# An antibody Fv against NrdH-redoxin

The binder covers a varied surface on NrdH-redoxin from Sporosarcina: a helix that runs from acidic to hydrophobic residues, an exposed strand edge, and neighbouring loops. The heavy chain takes most of the helix, while the light chain follows the strand.

Target sequence: MHVMFYTKPGCLLCEETELMMQLLQEDYSLTWTNVNIEEDDTIHEKFMFNIPVIEKDGEVLLSGNFSVDDLVSVLKSNV

Starting design: VH: EVQLVQSGPEVKKPGASIKVSCRASGYTFTDYYITWVRQAPGQGLEWMGWIRPKSGSANSAQKFQGRVTMTTDTSTSTAYMEVRSLRSDDTAVYYCARLTDSYSYYDPSAYWGQGTLVTVSS VL: DIVMTQSPLSLPVTLGQPASISCRSSRGSFAKVGNLIVNWFQQRPGQSPRRLIHNVSNRDSGVPDRFSGSGSRTDFTLKISRVEAEDVGVYYCMQLSELPLTFGQGTKVEIK

Co-folded model of the target and the binder:
Amino acid sequence: MHVMFYTKPGCLLCEETELMMQLLQEDYSLTWTNVNIEEDDTIHEKFMFNIPVIEKDGEVLLSGNFSVDDLVSVLKSNV
Amino acid sequence: EVQLVQSGPEVKKPGASIKVSCRASGYTFTDYYITWVRQAPGQGLEWMGWIRPKSGSANSAQKFQGRVTMTTDTSTSTAYMEVRSLRSDDTAVYYCARLTDSYSYYDPSAYWGQGTLVTVSS
Amino acid sequence: DIVMTQSPLSLPVTLGQPASISCRSSRGSFAKVGNLIVNWFQQRPGQSPRRLIHNVSNRDSGVPDRFSGSGSRTDFTLKISRVEAEDVGVYYCMQLSELPLTFGQGTKVEIK
Repeated sequence: MHVMFYTKPGCLLCEETELMMQLLQEDYSLTWTNVNIEEDDTIHEKFMFNIPVIEKDGEVLLSGNFSVDDLVSVLKSNV
Repeated sequence: EVQLVQSGPEVKKPGASIKVSCRASGYTFTDYYITWVRQAPGQGLEWMGWIRPKSGSANSAQKFQGRVTMTTDTSTSTAYMEVRSLRSDDTAVYYCARLTDSYSYYDPSAYWGQGTLVTVSS
Repeated sequence: DIVMTQSPLSLPVTLGQPASISCRSSRGSFAKVGNLIVNWFQQRPGQSPRRLIHNVSNRDSGVPDRFSGSGSRTDFTLKISRVEAEDVGVYYCMQLSELPLTFGQGTKVEIK
């Protein structure tokens, strides 16, 4: 399962989310592309107040402050 | 100290245009959106649009598209908002504002200009 | 567009008594899992707006601790634990999750 992971430098929630993803990586065969929102005006406008954002195939699955259980639930639904 | 200082009040006739300026100081102008909000007399706040000064990319509410233009001059740290084809129901106080996110390691505070009263009357 | 609906629109309060303002959104976040970003503003008579609360519940610097925000999904609340004379004004909620950014209609707080 591959997702887009939208963040920016200095985002503490984004750092925490990345650690969660690393811990779950092998169990769910999870891979991701890191996207720095500050580098693209369209992406920045869309997500600036909502990061961290996890998106798959154009659908935003999670945004903002969410738990490991939320992340696991989403990963199970997309096996 | 962050400041947003707007141009003075103006009286316009229907069909004219108005260009309101908003000079920013006390921070890196290109790091934050400038948001434009208006308030008709005795009414609530209405979002008009915003601009990213770094690129000049702007977005406006649908009701203003076609007659509102937002620009910046980064050399003077100044944002501009122009309303064309003014009508009497465009009479309002126009505000610029710097909005920020809660995730920034910068100052997260919001700042507002003092407002610019625009009166449209025949 | 996300519509923000405030209740009540007019709120007369006795000094020293609590006040509570509701803000309800027409829908939740665009994310399958996630919350709307909601701010609260105060506008005193003749002044520019001032942010009190950012991201639902975070009090801005210099805002008295009698102000608090709460909520989730589509239901958000601003509370003033003990209303003071300086709290007279209009209070607005605003969602910042999706364009266009939208305000509630405002709640006028008055001392009765």

All structures and all shifts in binding described here are computed, and none has been checked by experiment. Numbering is sequential along each chain. Binder residues are marked heavy or light, and all others belong to the target. Each trial starts from the best design so far, and its replacements carry forward only if it ranks better.

## The acidic helix and its flanks

What happens with threonine in place of heavy Arg52, lysine in place of heavy Asn59 and methionine in place of light Ile37? The arginine forms a salt bridge with Asp41, hydrogen-bonds to the Glu38 backbone and rests against His44. The asparagine hydrogen-bonds to Glu45, and the isoleucine grazes Phe49 and Asn50.

The variant ranks far worse and cannot be placed reliably on the target. Threonine is probably too short to maintain arginine's network, though the other replacements may contribute.

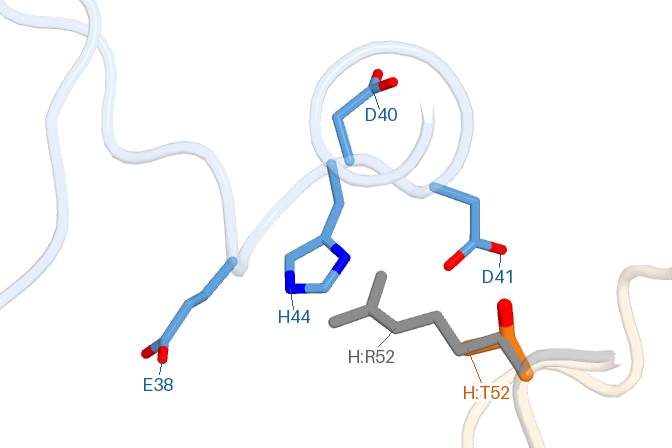
Threonine in place of heavy Arg52, overlaid on the earlier pose near Glu38, Asp41 and His44, with the old side chain gray, the new one orange and target residues blue. Each close-up shows one of several predicted models, with close polar atoms joined by dashes; some don't hold up in repeat predictions, and the text doesn't count them.

How does the design fare with asparagine in place of heavy Ser55, tyrosine in place of heavy Asp101 and asparagine in place of light Leu99? The serine hydrogen-bonds to Asp41, the aspartate lies against Met48 and Phe49, and the leucine touches Glu45.

This set is predicted to be severely damaging. No dependable complex emerges, so the cause remains open.

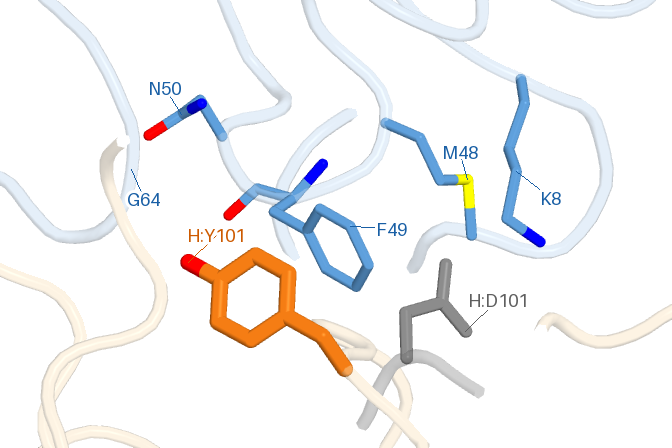
Tyrosine in place of heavy Asp101, near Lys8, Met48 and Phe49.

What about aspartate in place of heavy Arg52, methionine in place of heavy Tyr103 and leucine in place of light Phe30? The arginine pairs with Asp41, the tyrosine covers Leu13, and the phenylalanine sits among Phe47, Asn50 and Val60.

The design ranks far worse, with its position uncertain. Aspartate would plausibly repel Asp41, and the loss of aromatic surface may add to the cost.

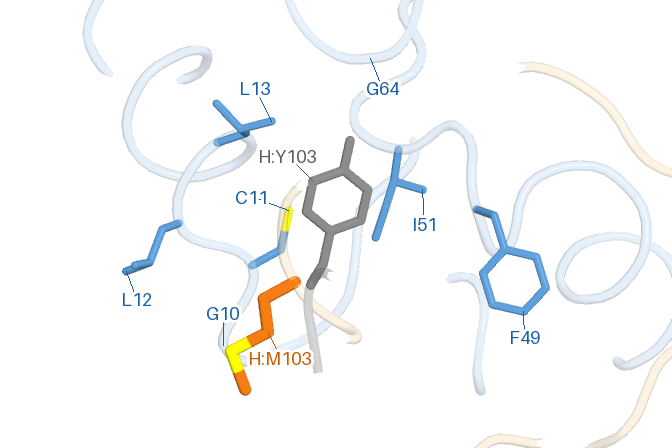
Methionine in place of heavy Tyr103, near Leu13 and Phe49.

What follows from valine in place of heavy Tyr33, proline in place of light Phe30 and isoleucine in place of light Leu96? The tyrosine leans on His44 and hydrogen-bonds to it, the phenylalanine meets Phe47, Asn50 and Val60, and the leucine touches Phe49.

Binding is predicted to be much weaker, and the new contacts cannot be trusted. Valine and proline probably leave empty the space that the aromatic rings fill.

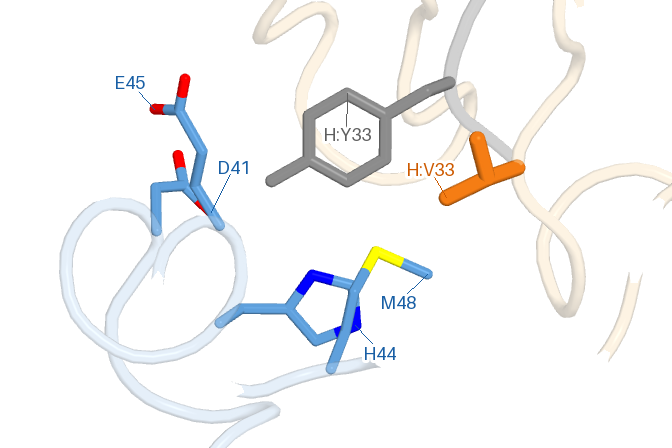
Valine in place of heavy Tyr33, near His44, Glu45 and Met48.

Heavy Ser57 touches Asp41, while light Val33 contacts Leu62 and Asp70 and pairs its backbone with Leu61 and Ser63. What do aspartate in place of this serine and isoleucine in place of this valine do?

Together they rank worse. Isoleucine keeps the backbone pairing and reaches Val74, and heavy Asp101 gains a salt bridge to Lys8. However, the new aspartate sits close to Asp41 and Glu45, and heavy Arg52 loses its bond to Glu38. Repulsion between like charges probably outweighs the gains.

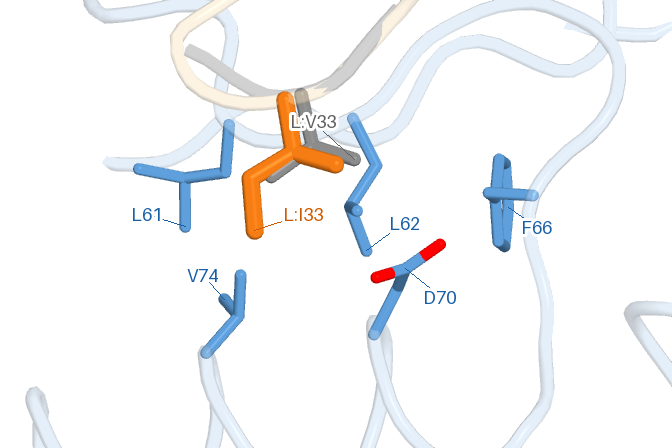
Isoleucine in place of light Val33, near Leu62, Asp70 and Val74.

What comes of histidine in place of heavy Arg52, lysine in place of heavy Ser57 and threonine in place of light Leu99? The arginine engages Glu38, Asp41 and His44, the serine Asp41, and the leucine Glu45.

The result ranks far worse and yields no trustworthy arrangement. A nearby positive charge apparently cannot make up for what the arginine and leucine supply.

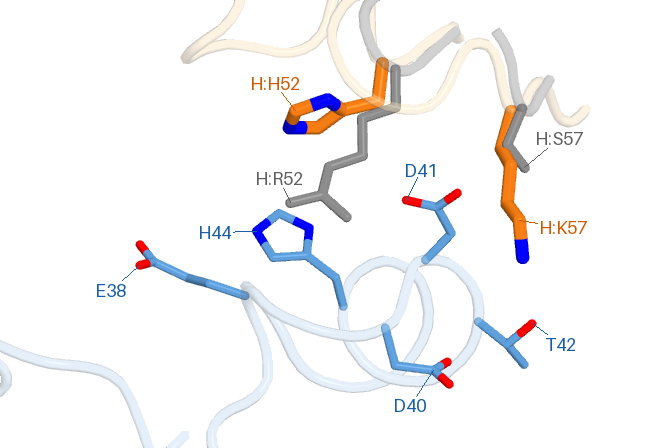
Histidine in place of heavy Arg52 and lysine in place of heavy Ser57, overlaid on the earlier pose near Asp41 and His44.

How does the interface take serine in place of heavy Tyr33, isoleucine in place of heavy Ser55 and asparagine in place of heavy Tyr105? The original residues respectively hydrogen-bond to His44, hydrogen-bond to Asp41 and touch Gly10.

The trial is predicted to be highly damaging, leaving the complex unresolved. Serine may fall short of His44, and isoleucine's side chain has no donor to offer Asp41.

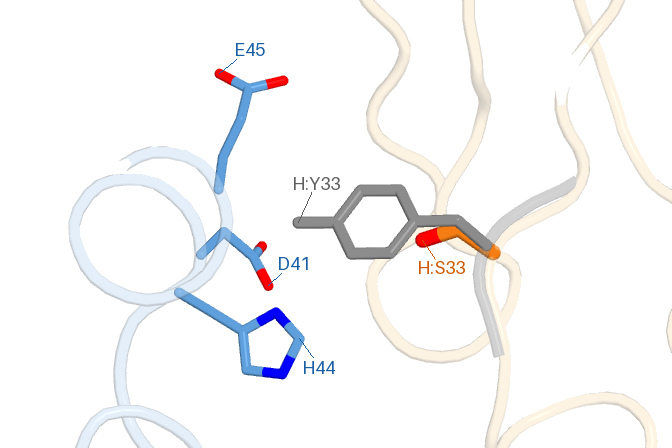
Serine in place of heavy Tyr33, overlaid on the earlier pose near His44 and Glu45.

What is the effect of lysine in place of heavy Arg52, which bonds to Glu38 and Asp41, and leucine in place of heavy Asn59, which bonds to Glu45?

The pair ranks far worse, without a reliable structure. Lysine keeps the charge but lacks arginine's flat array of hydrogen-bond donors, and leucine puts hydrocarbon beside an acid. Either could be responsible.

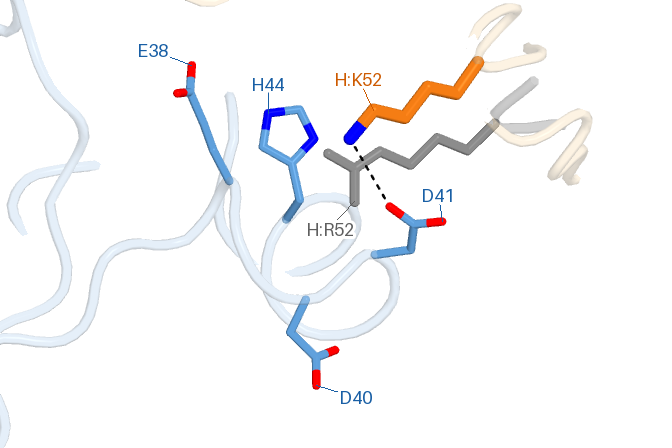
Lysine in place of heavy Arg52, near Glu38, Asp41 and His44.

## From the helix face to the strand edge

What happens with tryptophan in place of heavy Tyr33 and methionine in place of both light Leu96 and light Leu99? The tyrosine bonds to His44, and the leucines touch Phe49 and Glu45 respectively.

This variant ranks better and becomes the best design so far. Tryptophan keeps the His44 hydrogen bond and lies against Glu45 and Met48, while the methionines retain the leucines' partners. Heavy Arg52 gains a hydrogen bond to His44, and heavy Asp101 a salt bridge to Lys8. The broader ring plausibly fits the helix better, but its contribution is not isolated.

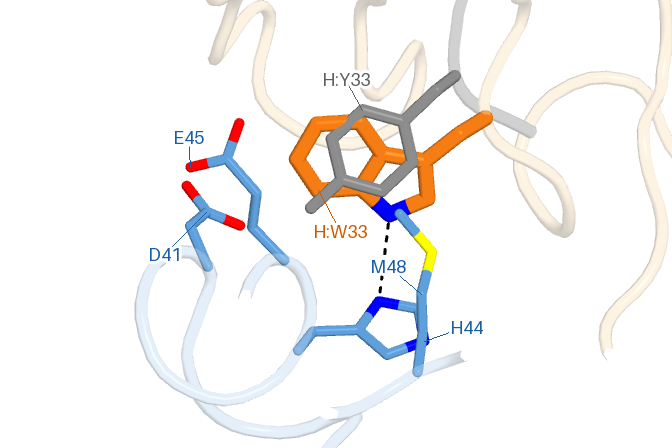
Tryptophan in place of heavy Tyr33, near His44, Glu45 and Met48.

What about histidine in place of heavy Tyr105, leucine in place of light Phe30 and phenylalanine in place of light Lys32? The tyrosine covers Gly10 and Leu12, light Phe30 meets Phe47, Asn50 and Val60, and the lysine touches Leu61 while pairing its backbone with Val60.

The design is predicted to bind far more weakly, and its placement is doubtful. Every trial that removes the light Phe30 ring fares badly, suggesting that it matters, although it never changes alone.

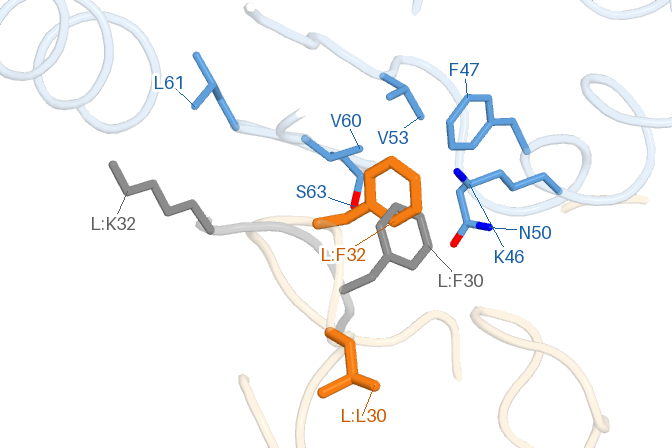
Phenylalanine in place of light Lys32 and leucine in place of light Phe30, overlaid on the earlier pose near Phe47, Val60 and Leu61.

Heavy Ser57 touches Asp41, and light Ser29 only brushes Ser63. How does the design fare with tyrosine in place of the former and glycine in place of the latter?

It is predicted to bind more tightly, and both replacements carry forward. Tyrosine stretches along Asp41, Thr42 and Glu45, hydrogen-bonding to the last, while glycine makes no lasting contact. Heavy Trp33 settles against His44, and heavy Asp101 loses its Lys8 bridge. Wider coverage of the helix is the likely benefit, though glycine could also ease its loop's conformation.

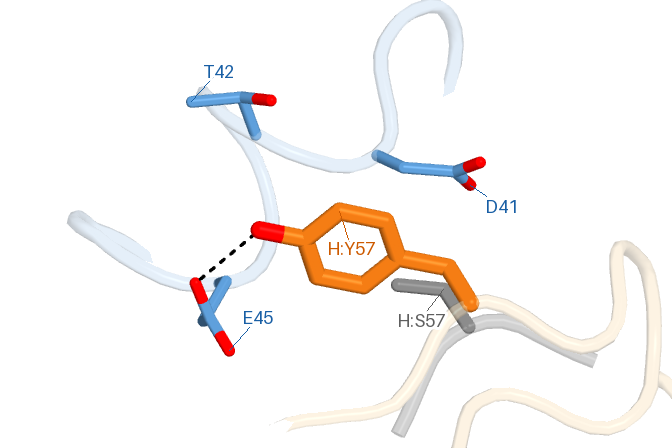
Tyrosine in place of heavy Ser57, near Asp41, Thr42 and Glu45.

What follows from arginine in place of heavy Tyr57, which spans Asp41, Thr42 and Glu45, and aspartate in place of light Ala31, which touches Leu62?

The variant ranks far worse. Arginine forms a salt bridge with Glu45 but leaves Thr42 uncovered. Aspartate hydrogen-bonds to Ser63, yet light Val33 loses its backbone bond to Leu61 and its contact with Val74. The new polar bonds seemingly fail to repay the lost packing and strand pairing.

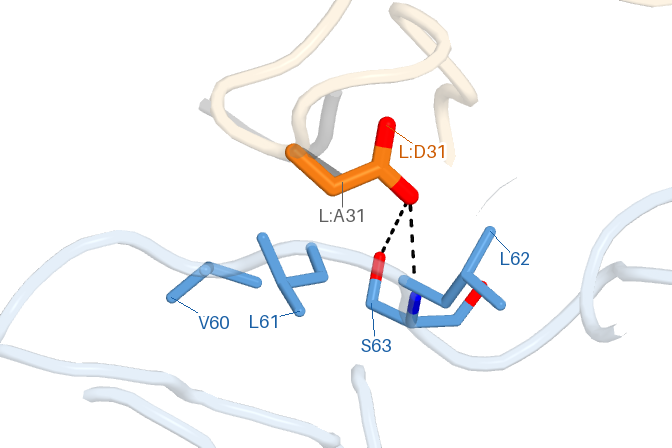
Aspartate in place of light Ala31, near Val60, Leu61, Leu62 and Ser63.

## The helix ends and neighbouring loops

What do asparagine in place of heavy Tyr57, histidine in place of heavy Tyr103 and arginine in place of light Ser97 do? The first tyrosine lines the acidic helix, the second covers Leu13, and the serine hydrogen-bonds to Asn50.

They are predicted to be very damaging, and no credible complex results. Smaller heavy-chain residues may surrender packing, while arginine may crowd Asn50.

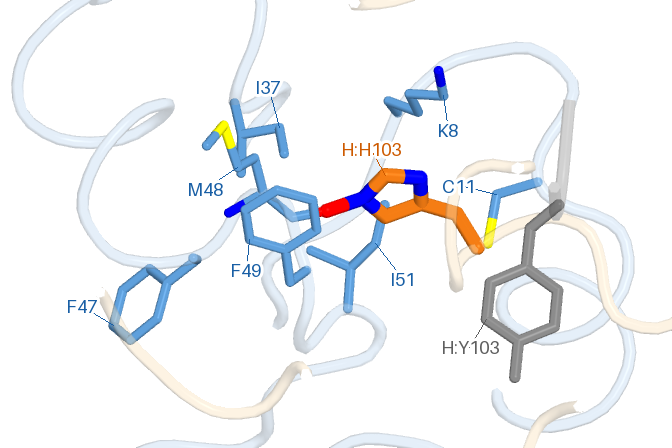
Histidine in place of heavy Tyr103, near Lys8, Cys11 and Phe49.

What comes of threonine in place of heavy Ser55, aspartate in place of heavy Thr100 and leucine in place of light Ile37? The originals respectively bond to Asp41, graze Phe49 and touch Asn50.

The set is predicted to be tolerated, ranking about the same, and is not kept. Threonine preserves the Asp41 bond, aspartate still only grazes Phe49, and leucine meets both Phe49 and Asn50, as does heavy Tyr103. Heavy Asp101 bridges to Lys8, while heavy Tyr105 leaves Gly10. The added contacts bring no evident net benefit.

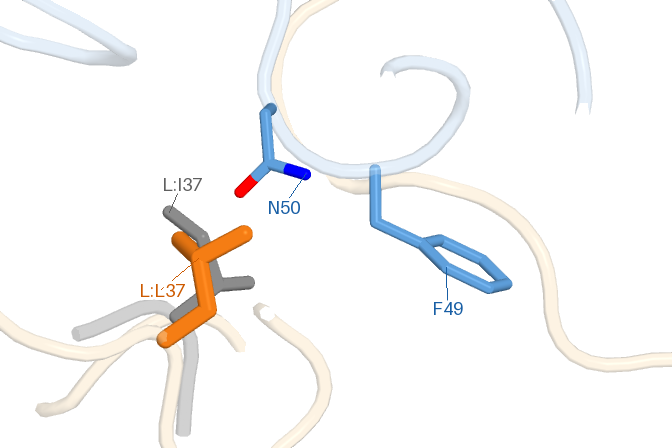
Leucine in place of light Ile37, beside Phe49 and Asn50.

How does the interface take valine in place of heavy Tyr57, leucine in place of heavy Asp101 and asparagine in place of heavy Tyr105? These positions respectively line the acidic helix, brush Met48 and Phe49, and cover Gly10 and Leu12.

The design ranks far worse, with no dependable geometry. Losing both tyrosines probably strips packing from separate parts of the site.

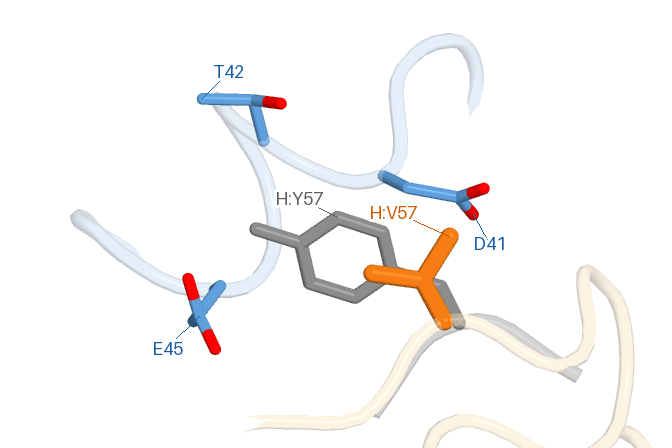
Valine in place of heavy Tyr57, overlaid on the earlier pose near Asp41, Thr42 and Glu45.

What is the effect of histidine in place of heavy Ser55, which bonds to Asp41, and arginine in place of light Gly34, which skims Ser63?

Binding is predicted to be weaker. Histidine keeps the Asp41 bond, and arginine lies along Ser63, Asn65 and Phe66, bonding to the Asn65 backbone. These contacts do not explain the decline, though the loop may need glycine's flexibility.

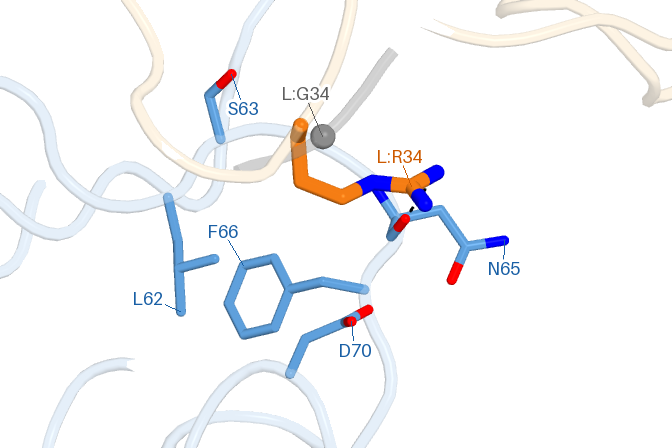
Arginine in place of light Gly34, near Ser63, Asn65 and Phe66.

What happens with tyrosine in place of heavy Trp50 and serine in place of heavy Arg52? The tryptophan bonds to Glu45 and rests on Met48 and Phe49, while the arginine links Glu38, Asp41 and His44.

The pair ranks worse. Tyrosine reproduces the tryptophan's contacts, but serine scarcely reaches Asp41, and light Met99 leaves Glu45. Although heavy Asp101 gains the Lys8 bridge and heavy Tyr105 reaches Glu15, the loss of arginine's network probably dominates.

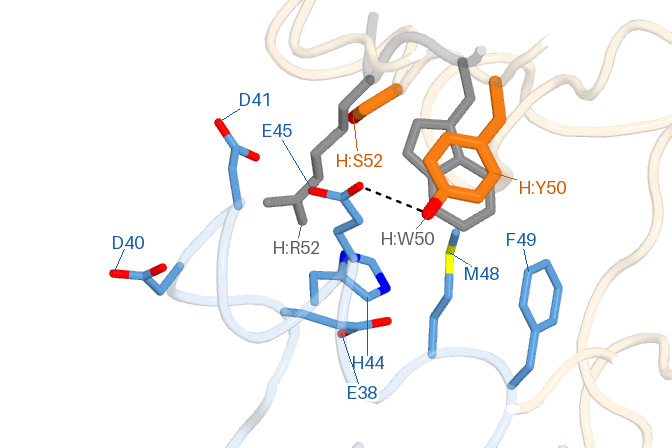
Tyrosine in place of heavy Trp50 and serine in place of heavy Arg52, near Asp41, His44, Glu45 and Phe49.

What about aspartate in place of heavy Trp33, glutamate in place of heavy Asp101 and proline in place of heavy Tyr105? The tryptophan covers His44, Glu45 and Met48, heavy Asp101 brushes Met48 and Phe49, and the tyrosine meets Gly10 and Leu12.

This trial ranks far worse. The new aspartate hardly reaches the helix, and proline has no stable contact. Glutamate bridges to Lys8, while heavy Trp50 trades Phe49 for His44 and heavy Arg52 trades its His44 bond for packing against Glu38. Lost aromatic surface and an acid near Glu45 are the likely costs.

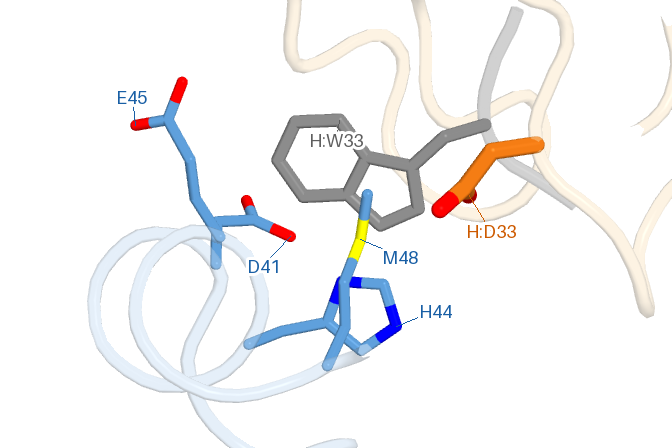
Aspartate in place of heavy Trp33, near His44, Glu45 and Met48.

## The whole interface

The best design overall carries heavy Trp33 and heavy Tyr57 with light Gly29, light Met96 and light Met99. It ranks far better than the start, and its interface is modelled with confidence.

Final design: VH: EVQLVQSGPEVKKPGASIKVSCRASGYTFTDYWITWVRQAPGQGLEWMGWIRPKSGYANSAQKFQGRVTMTTDTSTSTAYMEVRSLRSDDTAVYYCARLTDSYSYYDPSAYWGQGTLVTVSS VL: DIVMTQSPLSLPVTLGQPASISCRSSRGGFAKVGNLIVNWFQQRPGQSPRRLIHNVSNRDSGVPDRFSGSGSRTDFTLKISRVEAEDVGVYYCMQMSEMPLTFGQGTKVEIK

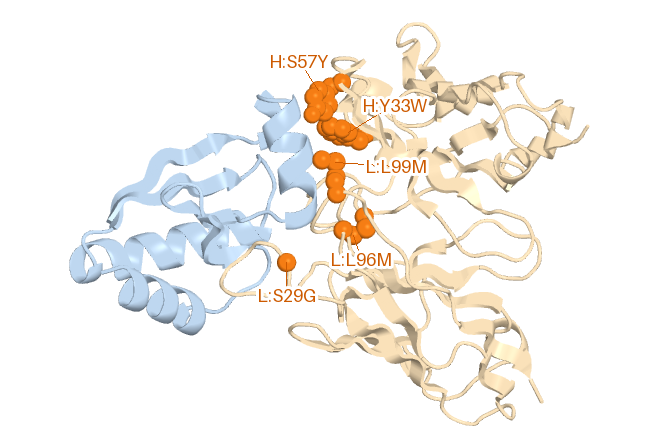
The final complex, with the target pale blue, the binder pale orange and side chains that differ from the start as orange spheres.

Along the helix, the predictions favor aromatic side chains that can also hydrogen-bond: heavy Trp33 at His44, and heavy Trp50 and heavy Tyr57 at Glu45. They favor heavy Arg52 linking Glu38, Asp41 and His44, supported by a small hydroxyl residue at heavy position 55 and the amide of heavy Asn59. Heavy Tyr103 and heavy Tyr105 cover the patch around Leu12 and Leu13.

In the light chain, they favor the ring of light Phe30 against Phe47, intact backbone pairing from light Lys32 and light Val33 to the strand edge, a small polar residue at light position 97, and hydrophobic side chains at light positions 96 and 99. Because the replacements come in groups, each preference is an inference.

The predictions disfavor acids facing Asp41 and Glu45, small residues where rings cover the target, and salt bridges bought at the expense of packing or backbone bonds. The bridge to Lys8 appears in better, unchanged and worse designs alike, so an added contact is not enough to signal an improvement.